The target was mitochondrial succinate dehydrogenase assembly factor 2 from Aedes aegypti: VPSNEGNKPPTPMIDLEDKSLPIPIYKEKKNEPLQLQKSRLLYQSRKRGMLENGLLLSTFAAKHLESMDVKQTKLYDQLINMPTNDWDIFYWATGVKPTPAEYDNEIMALLKDHVKNANREKRICQPNLY

The starting antibody Fv (chains H: and L:, each numbered sequentially; target residues go unprefixed) was: VH: EVQLVQSGAEVKKPGESLKISCKGSGYTSEHFILGWVRQMPGKGLEWMGLIFNVIGLIEYSPSFQGQVTISADKSITTAYLQWSSLKASDTAMYYCARIERSPHEIRISWGQGTLVTVSS VL: DIVMTQTPLSSPVTLGQPASISCRSSQSLLLSDGKSRLSWLQQRPGQPPRLLIYEASNRASGVPDRFSGSGAGTDFTLKISRVEAEDVGVYYCMQLLQAPITFGGGTKVEIK

The predicted pose of the binder on its target:
Amino acid sequence: VPSNEGNKPPTPMIDLEDKSLPIPIYKEKKNEPLQLQKSRLLYQSRKRGMLENGLLLSTFAAKHLESMDVKQTKLYDQLINMPTNDWDIFYWATGVKPTPAEYDNEIMALLKDHVKNANREKRICQPNLY
Amino acid sequence: EVQLVQSGAEVKKPGESLKISCKGSGYTSEHFILGWVRQMPGKGLEWMGLIFNVIGLIEYSPSFQGQVTISADKSITTAYLQWSSLKASDTAMYYCARIERSPHEIRISWGQGTLVTVSS
Amino acid sequence: DIVMTQTPLSSPVTLGQPASISCRSSQSLLLSDGKSRLSWLQQRPGQPPRLLIYEASNRASGVPDRFSGSGAGTDFTLKISRVEAEDVGVYYCMQLLQAPITFGGGTKVEIK
């Protein structure tokens, strides 16, 4: 028996704030060489607090990070380090929540394309050999 | 409610190929991880690999990389686990599991298991 | 890979008495949100596993309150306050922090 909940994303739960935790403050690293910044971002993409974001961001970084220029790298740095709730990155990329204007940029567009890219069709729809 | 129905038990000989299935129903979250878990007779659980539906990613645990193939239909309604050449050591119970997570809750649904017996 | 180590391997208990199972991870499962990505599974004889506890201490839907989880970081405990006959089975810890997902070796709870 189909459930109405199964035909759409789960209703986003209001994040019940743990008031004992400080709000993270993103601190831009001054004079970081681009190569070192990209190495840091690759590591950070893999080490997320959500398995889902680890999978999403590590595969995205593997495909796109090396070819990013300085501007794009800064946008990616801000995307994965400025939001206080890692779930929001996932919700914006998957379309569950609208993307805030401050993150509505070319890196978010690439991430959204990564989510909906036909690559999953190629992997999932293997030819029937049997 | 989410149901995962696996294909029936298999009795095979070494060297034969095999493809088993896990079919999901009962609409749930649009975002999930579907995994395969091996349990050898009298032993614990081993994670074999997964499909992450959001990006269509298939990822294997290192000890299973190159040993099995995980695949799914286009909608990831049915997932598959297959061997090109079975070994006696592949004798085990195989479960599929579907993990759905939100900020406040984790749900894991399990298939009933598929017993694979490989013997001469 | 994150290695999960469970003790004991077997826990025979008298009906109505408590049982305690330990799980240690090779690296911290604790994140900046204060939550540890550790789950406990129960596998009754002849059945698939089922989720008991998520995020170290939260009971999954339908799990009796005699099951409780505690711990953070690398050290975790599952307790059954008063073991009932239906609690016989094997219990596994499971980390959901990063791929590959890994399990503890299992702890068999049995009635003596």

All structures and binding outcomes were computed, not measured.

Here was the deal with H:p.His31Thr, H:p.Leu57Gln, H:p.His104Val and L:p.Leu31Gln: predicted binding was about the same as for the starting design, which remained the parent. H:Gln57 in CDR-H2 kept Thr59 but let go of Leu55, which H:Glu59 picked up, perhaps in compensation. H:Val104 traded Asp15 for Thr11, and the other two swaps kept their partners.

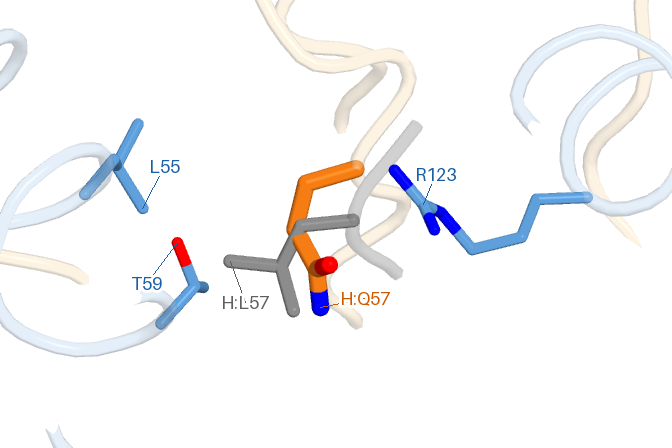
H:p.Leu57Gln near Leu55, Thr59 and Arg123, with the old side chain gray, the new one orange and target residues blue. These views use one predicted model apiece and draw its polar contacts as dashes; the discussion ignores those that don't recur across predictions.

Summary for H:p.Thr28Tyr, H:p.Phe52Tyr, H:p.Gly56Leu and H:p.His104Tyr: a predicted setback. H:Tyr52 hydrogen-bonded to the Glu52 backbone but left Phe90. H:Leu56 reached Ala118 and Asn119, while its neighbor H:Ile55 lost His114 and a backbone bond to Arg123. The added bulk may have unseated CDR-H2.

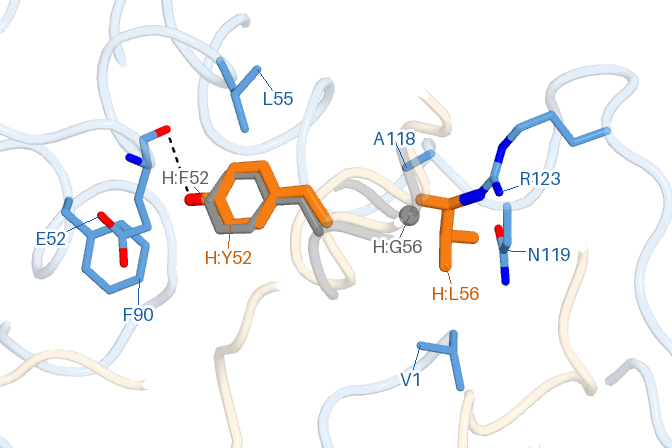
H:p.Phe52Tyr and H:p.Gly56Leu with Glu52, Phe90, Ala118 and Arg123.

H:p.Ile33Tyr and L:p.Leu97Val in the binder: predicted to be on par with the parent. H:Tyr33 in CDR-H1 added hydrogen bonds to Glu52 that isoleucine could not offer, and L:Val97 in CDR-L3 paired its backbone with Met50 and Leu51. Losses at Phe90, His114 and Arg123 may have cancelled those gains.

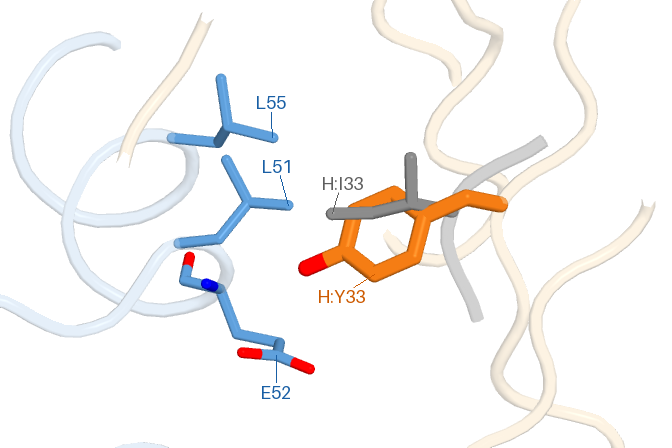
H:p.Ile33Tyr beside Leu51, Glu52 and Leu55.

The H:p.Glu30Lys and H:p.Arg101Leu variant was predicted to bind better, and became the parent. In CDR-H3, H:Leu101 still lay against Glu52 but gave up the arginine's salt bridge and its contact with Trp87. CDR-L1 took over: L:Arg37 bridged to Glu52, L:Asp33 bonded to Trp87, and L:Ser32 to the Asp86 backbone. H:Lys30 had no lasting partner, so the leucine seemed the likelier cause, though it was not tested alone.

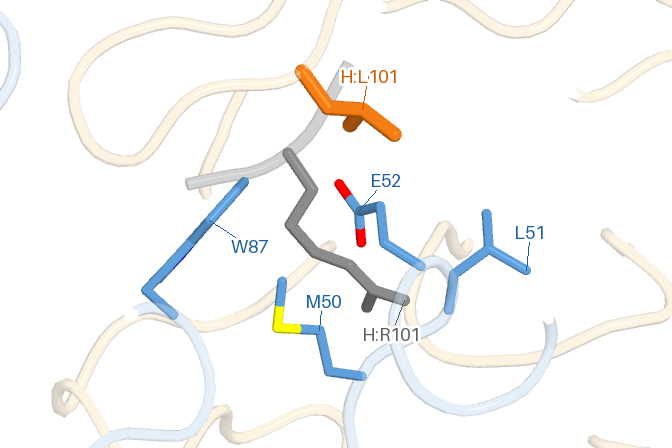
H:p.Arg101Leu with Met50, Leu51, Glu52 and Trp87.

In sum, L:p.Arg37His with L:p.Leu97Met was a computed setback. The shorter, mostly neutral histidine rested on Gly49 and lost the Glu52 salt bridge, while L:Met97 lost the backbone bond to Leu51. Either loss could have loosened the light chain's hold.

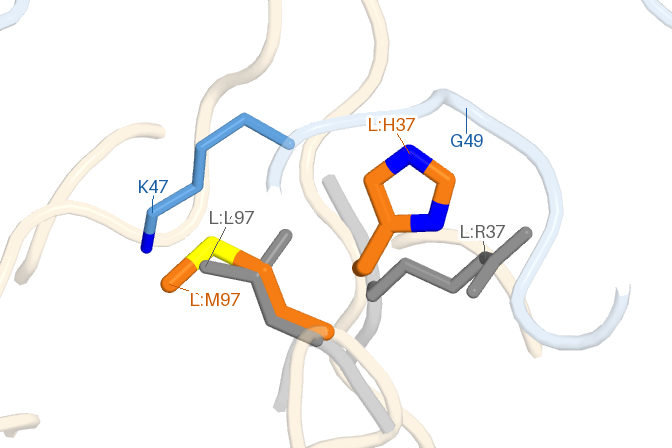
L:p.Arg37His and L:p.Leu97Met near Lys47 and Gly49, with the old binder overlaid on the new pose.

With H:p.His31Phe, H:p.Ile33Tyr, H:p.Ile55Leu and L:p.Leu97Val, the Fv was predicted to be a better binder, and all four swaps were kept. Where histidine had touched only Thr94, H:Phe31 also met Phe90 and Val96, a largely nonpolar patch suited to its ring. H:Leu55 released Thr59 but held Leu56, Val115 and Arg123. H:Tyr33 and L:Val97 again bonded to the Met50 to Glu52 stretch. That pair had been neutral earlier, so the gain probably involved the other swaps or the changed parent.

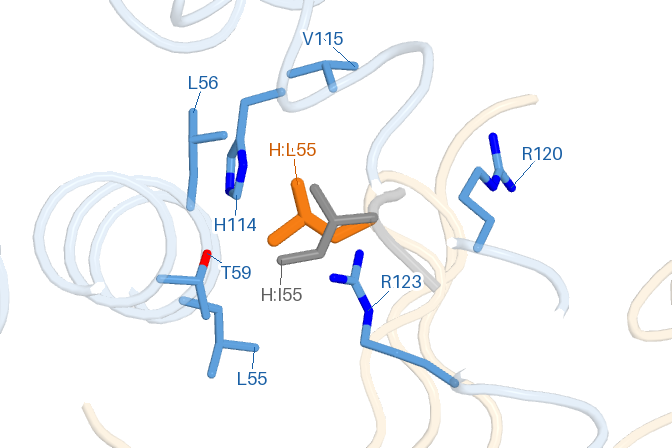
H:p.Ile55Leu among Leu56, Thr59, Val115 and Arg123.

The story with H:p.Tyr33Ile and L:p.Val97Lys was weaker predicted binding. H:Ile33 kept Leu51 but lost Glu52 entirely, and L:Lys97 lost the backbone bond to Met50. The tyrosine's reach and hydroxyl may have mattered in this parent, although the lysine could have shared the blame.

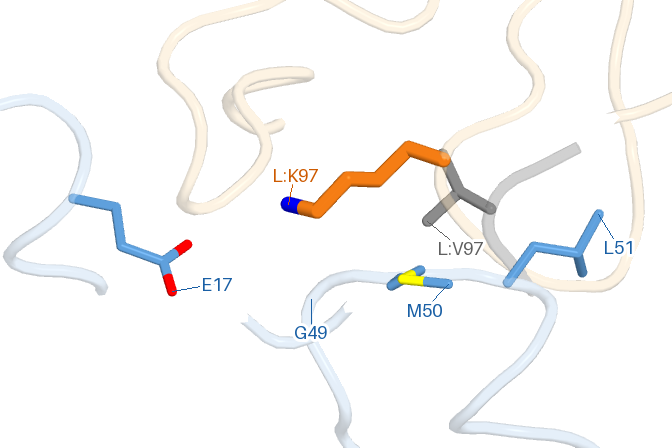
L:p.Val97Lys with Glu17, Gly49, Met50 and Leu51.

Summary for H:p.Lys30Arg, L:p.Leu31Asp, L:p.Asp33Asn and L:p.Val97Ile: a modelled setback. L:Asp31 gave up the leucine's contact with Met50, plausibly because a carboxylate suits methionine poorly. L:Asn33 dropped the hydrogen bond to Trp87, and L:Ile97 the one to Met50.

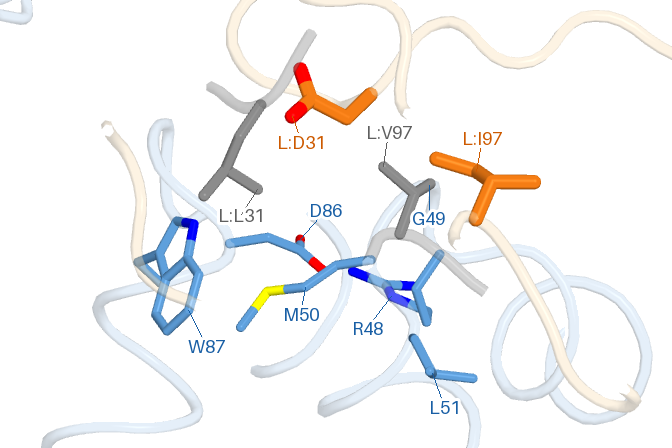
L:p.Val97Ile and L:p.Leu31Asp near Gly49, Met50, Leu51 and Trp87.

H:p.Lys30Thr, H:p.Leu55Thr, H:p.Ser102Trp and L:p.Val97Met in the binder: predicted to be far poorer than the parent. The Fv could not be placed reliably, so contacts offered no explanation. Threonine may have been too small and polar for Leu56 and Val115, or tryptophan too large beside Trp87.

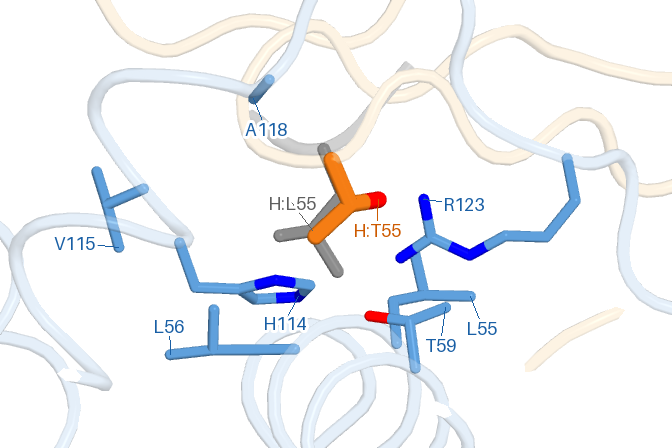
H:p.Leu55Thr with Leu56, His114, Val115 and Arg123.

The variant carrying H:p.Lys30Pro, H:p.Tyr33Ile, H:p.Leu101Val and L:p.Val97Ile was expected to bind worse. H:Val101 kept Glu52 and added Trp87, but the tyrosine's bonds to Glu52 disappeared, as did the CDR-L3 bond to Met50. Those losses echoed the earlier removal of H:Tyr33 and may have outweighed the new packing.

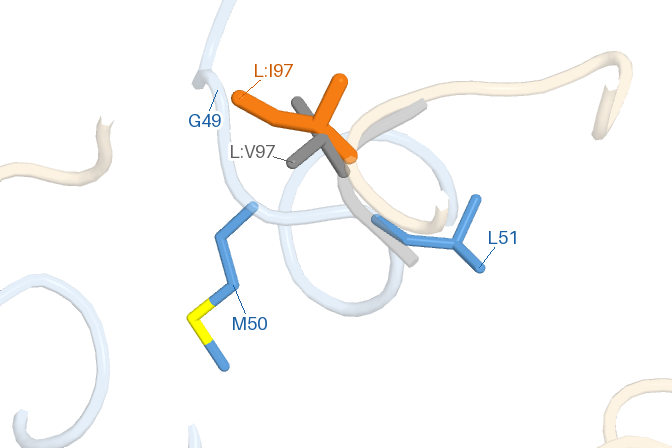
L:p.Val97Ile beside Gly49, Met50 and Leu51.

In short, H:p.Phe52Trp with L:p.Asp33Phe was a neutral change in the prediction, and the parent stood. H:Trp52 kept Glu52, Leu55 and Phe90 and added Leu56, while L:Phe33 exchanged a hydrogen bond to Trp87 for packing against it and Asn85. H:Tyr33 lost its bond to the Glu52 side chain, possibly offsetting the extra contact.

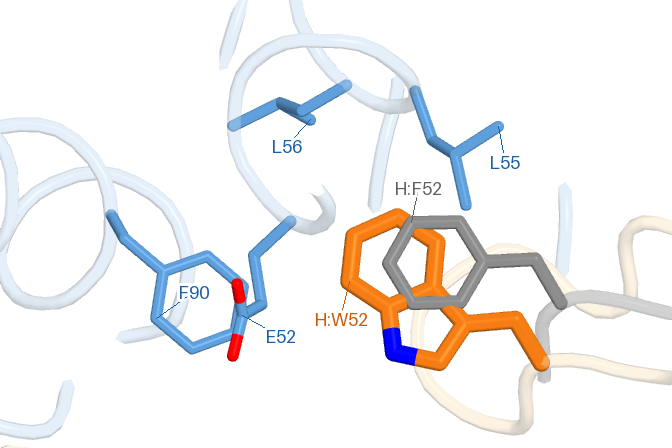
H:p.Phe52Trp among Glu52, Leu55, Leu56 and Phe90.

H:p.Phe52Lys and L:p.Asp33Tyr made for a much poorer predicted binder. No dependable arrangement of the complex emerged. Since these positions had just tolerated aromatic swaps, a reasonable suspect was the lysine's charge near Leu55 and Phe90, despite the neighboring Glu52.

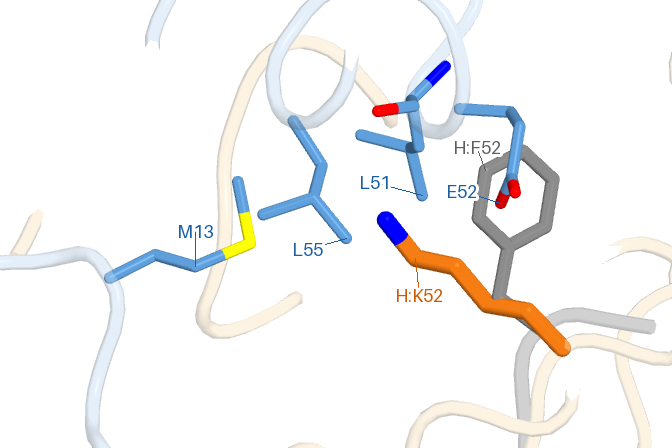
H:p.Phe52Lys near Met13, Leu51, Glu52 and Leu55, with the old binder overlaid on the new pose.

Here was the deal with H:p.Leu101Phe and H:p.Ile106Tyr: predicted binding improved, and both swaps were carried forward. Leucine had touched only Glu52, whereas H:Phe101 also reached the rings of Trp87 and Phe90. H:Tyr106 made no persistent contact, so aromatic packing was the likelier explanation, though not an isolated one. The gain came even as H:Tyr33 lost its bond to the Glu52 side chain and L:Val97 its bond to Met50.

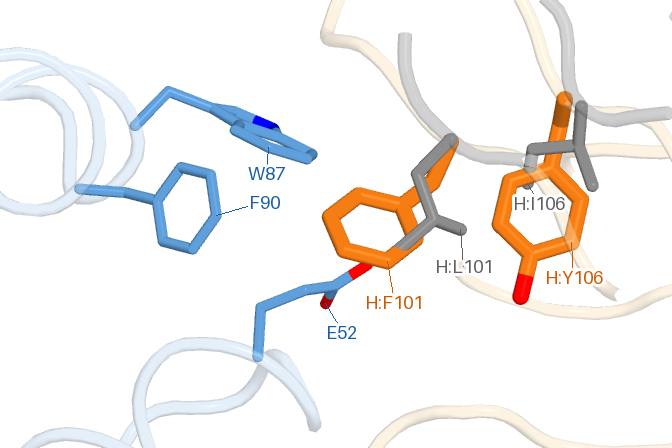
H:p.Leu101Phe and H:p.Ile106Tyr with Glu52, Trp87 and Phe90.

Summary for H:p.Phe101Lys and L:p.Ser32Gln: a large predicted setback. H:Lys101 formed a salt bridge with Glu52 but lost Phe90, and L:Gln32 lost the serine's bond to the Asp86 backbone. As with the original arginine, a charge pair here seemed worth less than nonpolar packing.

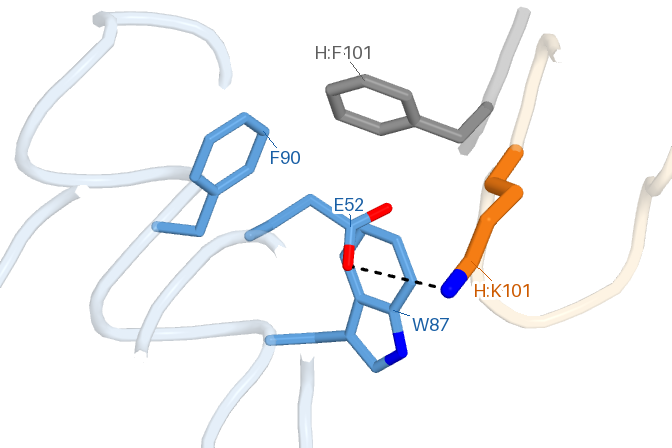
H:p.Phe101Lys beside Glu52, Trp87 and Phe90.

H:p.Phe52Val, H:p.Leu57Tyr, L:p.Arg37Lys and L:p.Gln98Asp in the binder: expected to bind far more weakly than the parent. The swaps altered residues that had covered Leu55 and Thr59, bridged to Glu52 and bonded to Lys47. Without a trustworthy model of the complex, none could be singled out.

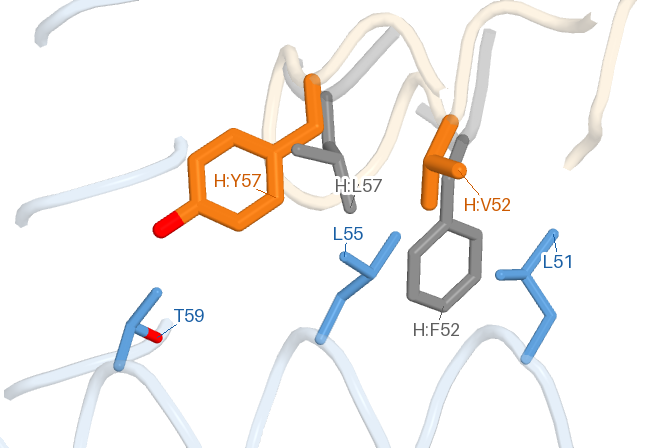
H:p.Phe52Val and H:p.Leu57Tyr near Leu51, Leu55 and Thr59, with the old binder overlaid on the new pose.

The H:p.Phe31Trp and H:p.Ile51Gln variant was computed to bind far worse. H:Trp31 kept the phenylalanine's partners and H:Ile51 had only grazed Ile124, so local contacts explained little. The Fv shifted, with H:Val54 leaving Phe90 and H:Leu55 leaving His114 and Val115. The larger ring or the polar glutamine may have displaced CDR-H2.

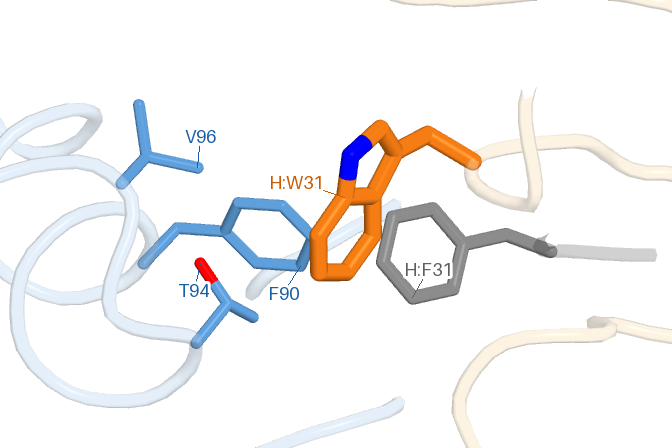
H:p.Phe31Trp with Phe90, Thr94 and Val96.

The verdict on H:p.Tyr33Ile and L:p.Val97Lys, repeated in the newer parent, was a large predicted setback. L:Lys97 preserved the valine's contacts, while H:Ile33 lost Glu52 and H:Phe101 slipped off Trp87. That pointed toward the missing tyrosine, without clearing the lysine.

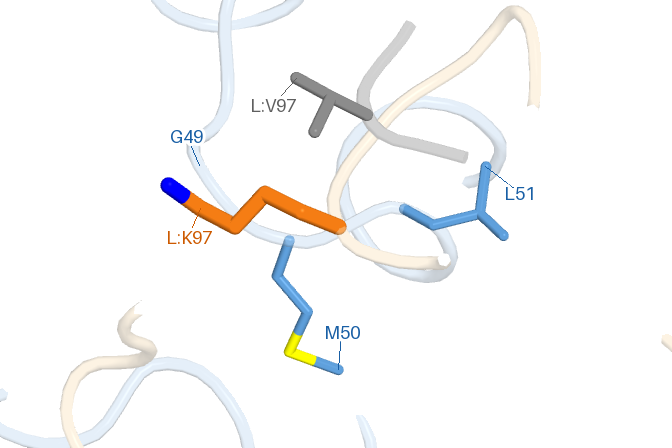
L:p.Val97Lys beside Gly49, Met50 and Leu51.

With H:p.Val54Tyr and L:p.Leu30Tyr, the Fv was predicted to be a far poorer binder, and its position on the target was uncertain. H:Val54 had sat against Phe90 while L:Leu30 had no regular target partner, so crowding at Phe90 was one plausible guess.

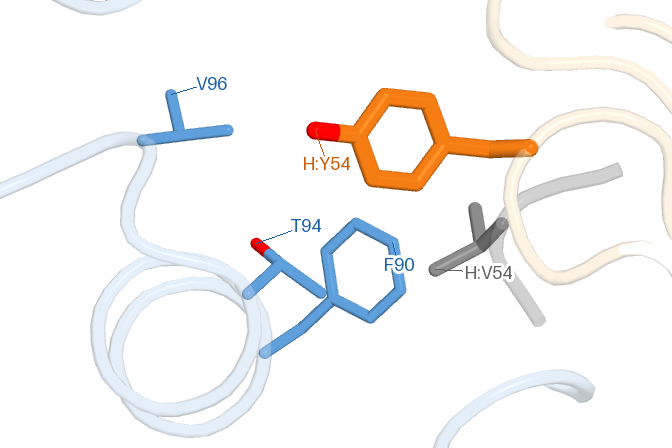
H:p.Val54Tyr near Phe90, Thr94 and Val96, with the old binder overlaid on the new pose.

The best design carried H:p.Glu30Lys, H:p.His31Phe, H:p.Ile33Tyr, H:p.Ile55Leu, H:p.Arg101Phe, H:p.Ile106Tyr and L:p.Leu97Val. It was predicted to bind far better than the start, with moderate confidence in the modelled interface.

Its sequence was: VH: EVQLVQSGAEVKKPGESLKISCKGSGYTSKFFYLGWVRQMPGKGLEWMGLIFNVLGLIEYSPSFQGQVTISADKSITTAYLQWSSLKASDTAMYYCARIEFSPHEYRISWGQGTLVTVSS VL: DIVMTQTPLSSPVTLGQPASISCRSSQSLLLSDGKSRLSWLQQRPGQPPRLLIYEASNRASGVPDRFSGSGAGTDFTLKISRVEAEDVGVYYCMQLVQAPITFGGGTKVEIK

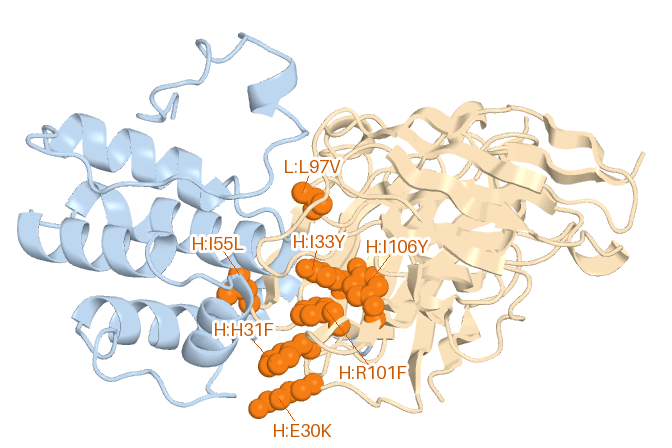
The final complex, with the target pale blue, the binder pale orange and the changed side chains as orange spheres.

Overall, the predictions favored phenylalanine at H:31 and H:101, covering the patch formed by Trp87, Phe90, Thr94 and Val96. Glu52 was best served by a hydrogen-bonding tyrosine at H:33 and a salt bridge from L:Arg37. In CDR-H2 they favored a nonpolar aromatic at H:52, a compact valine at H:54, and leucines at H:55 and H:57 against the helices bearing Leu55, Leu56 and Val115. On the light chain, they favored L:Leu31 against Met50, L:Ser32 bonded to Asp86, and L:Val97 pairing its backbone with Leu51. Swaps always came in groups, so these preferences remained inferences. On that basis, the things to avoid were positive charge at H:52 or H:101, extra bulk at H:54, and removal of H:Tyr33 or L:Arg37.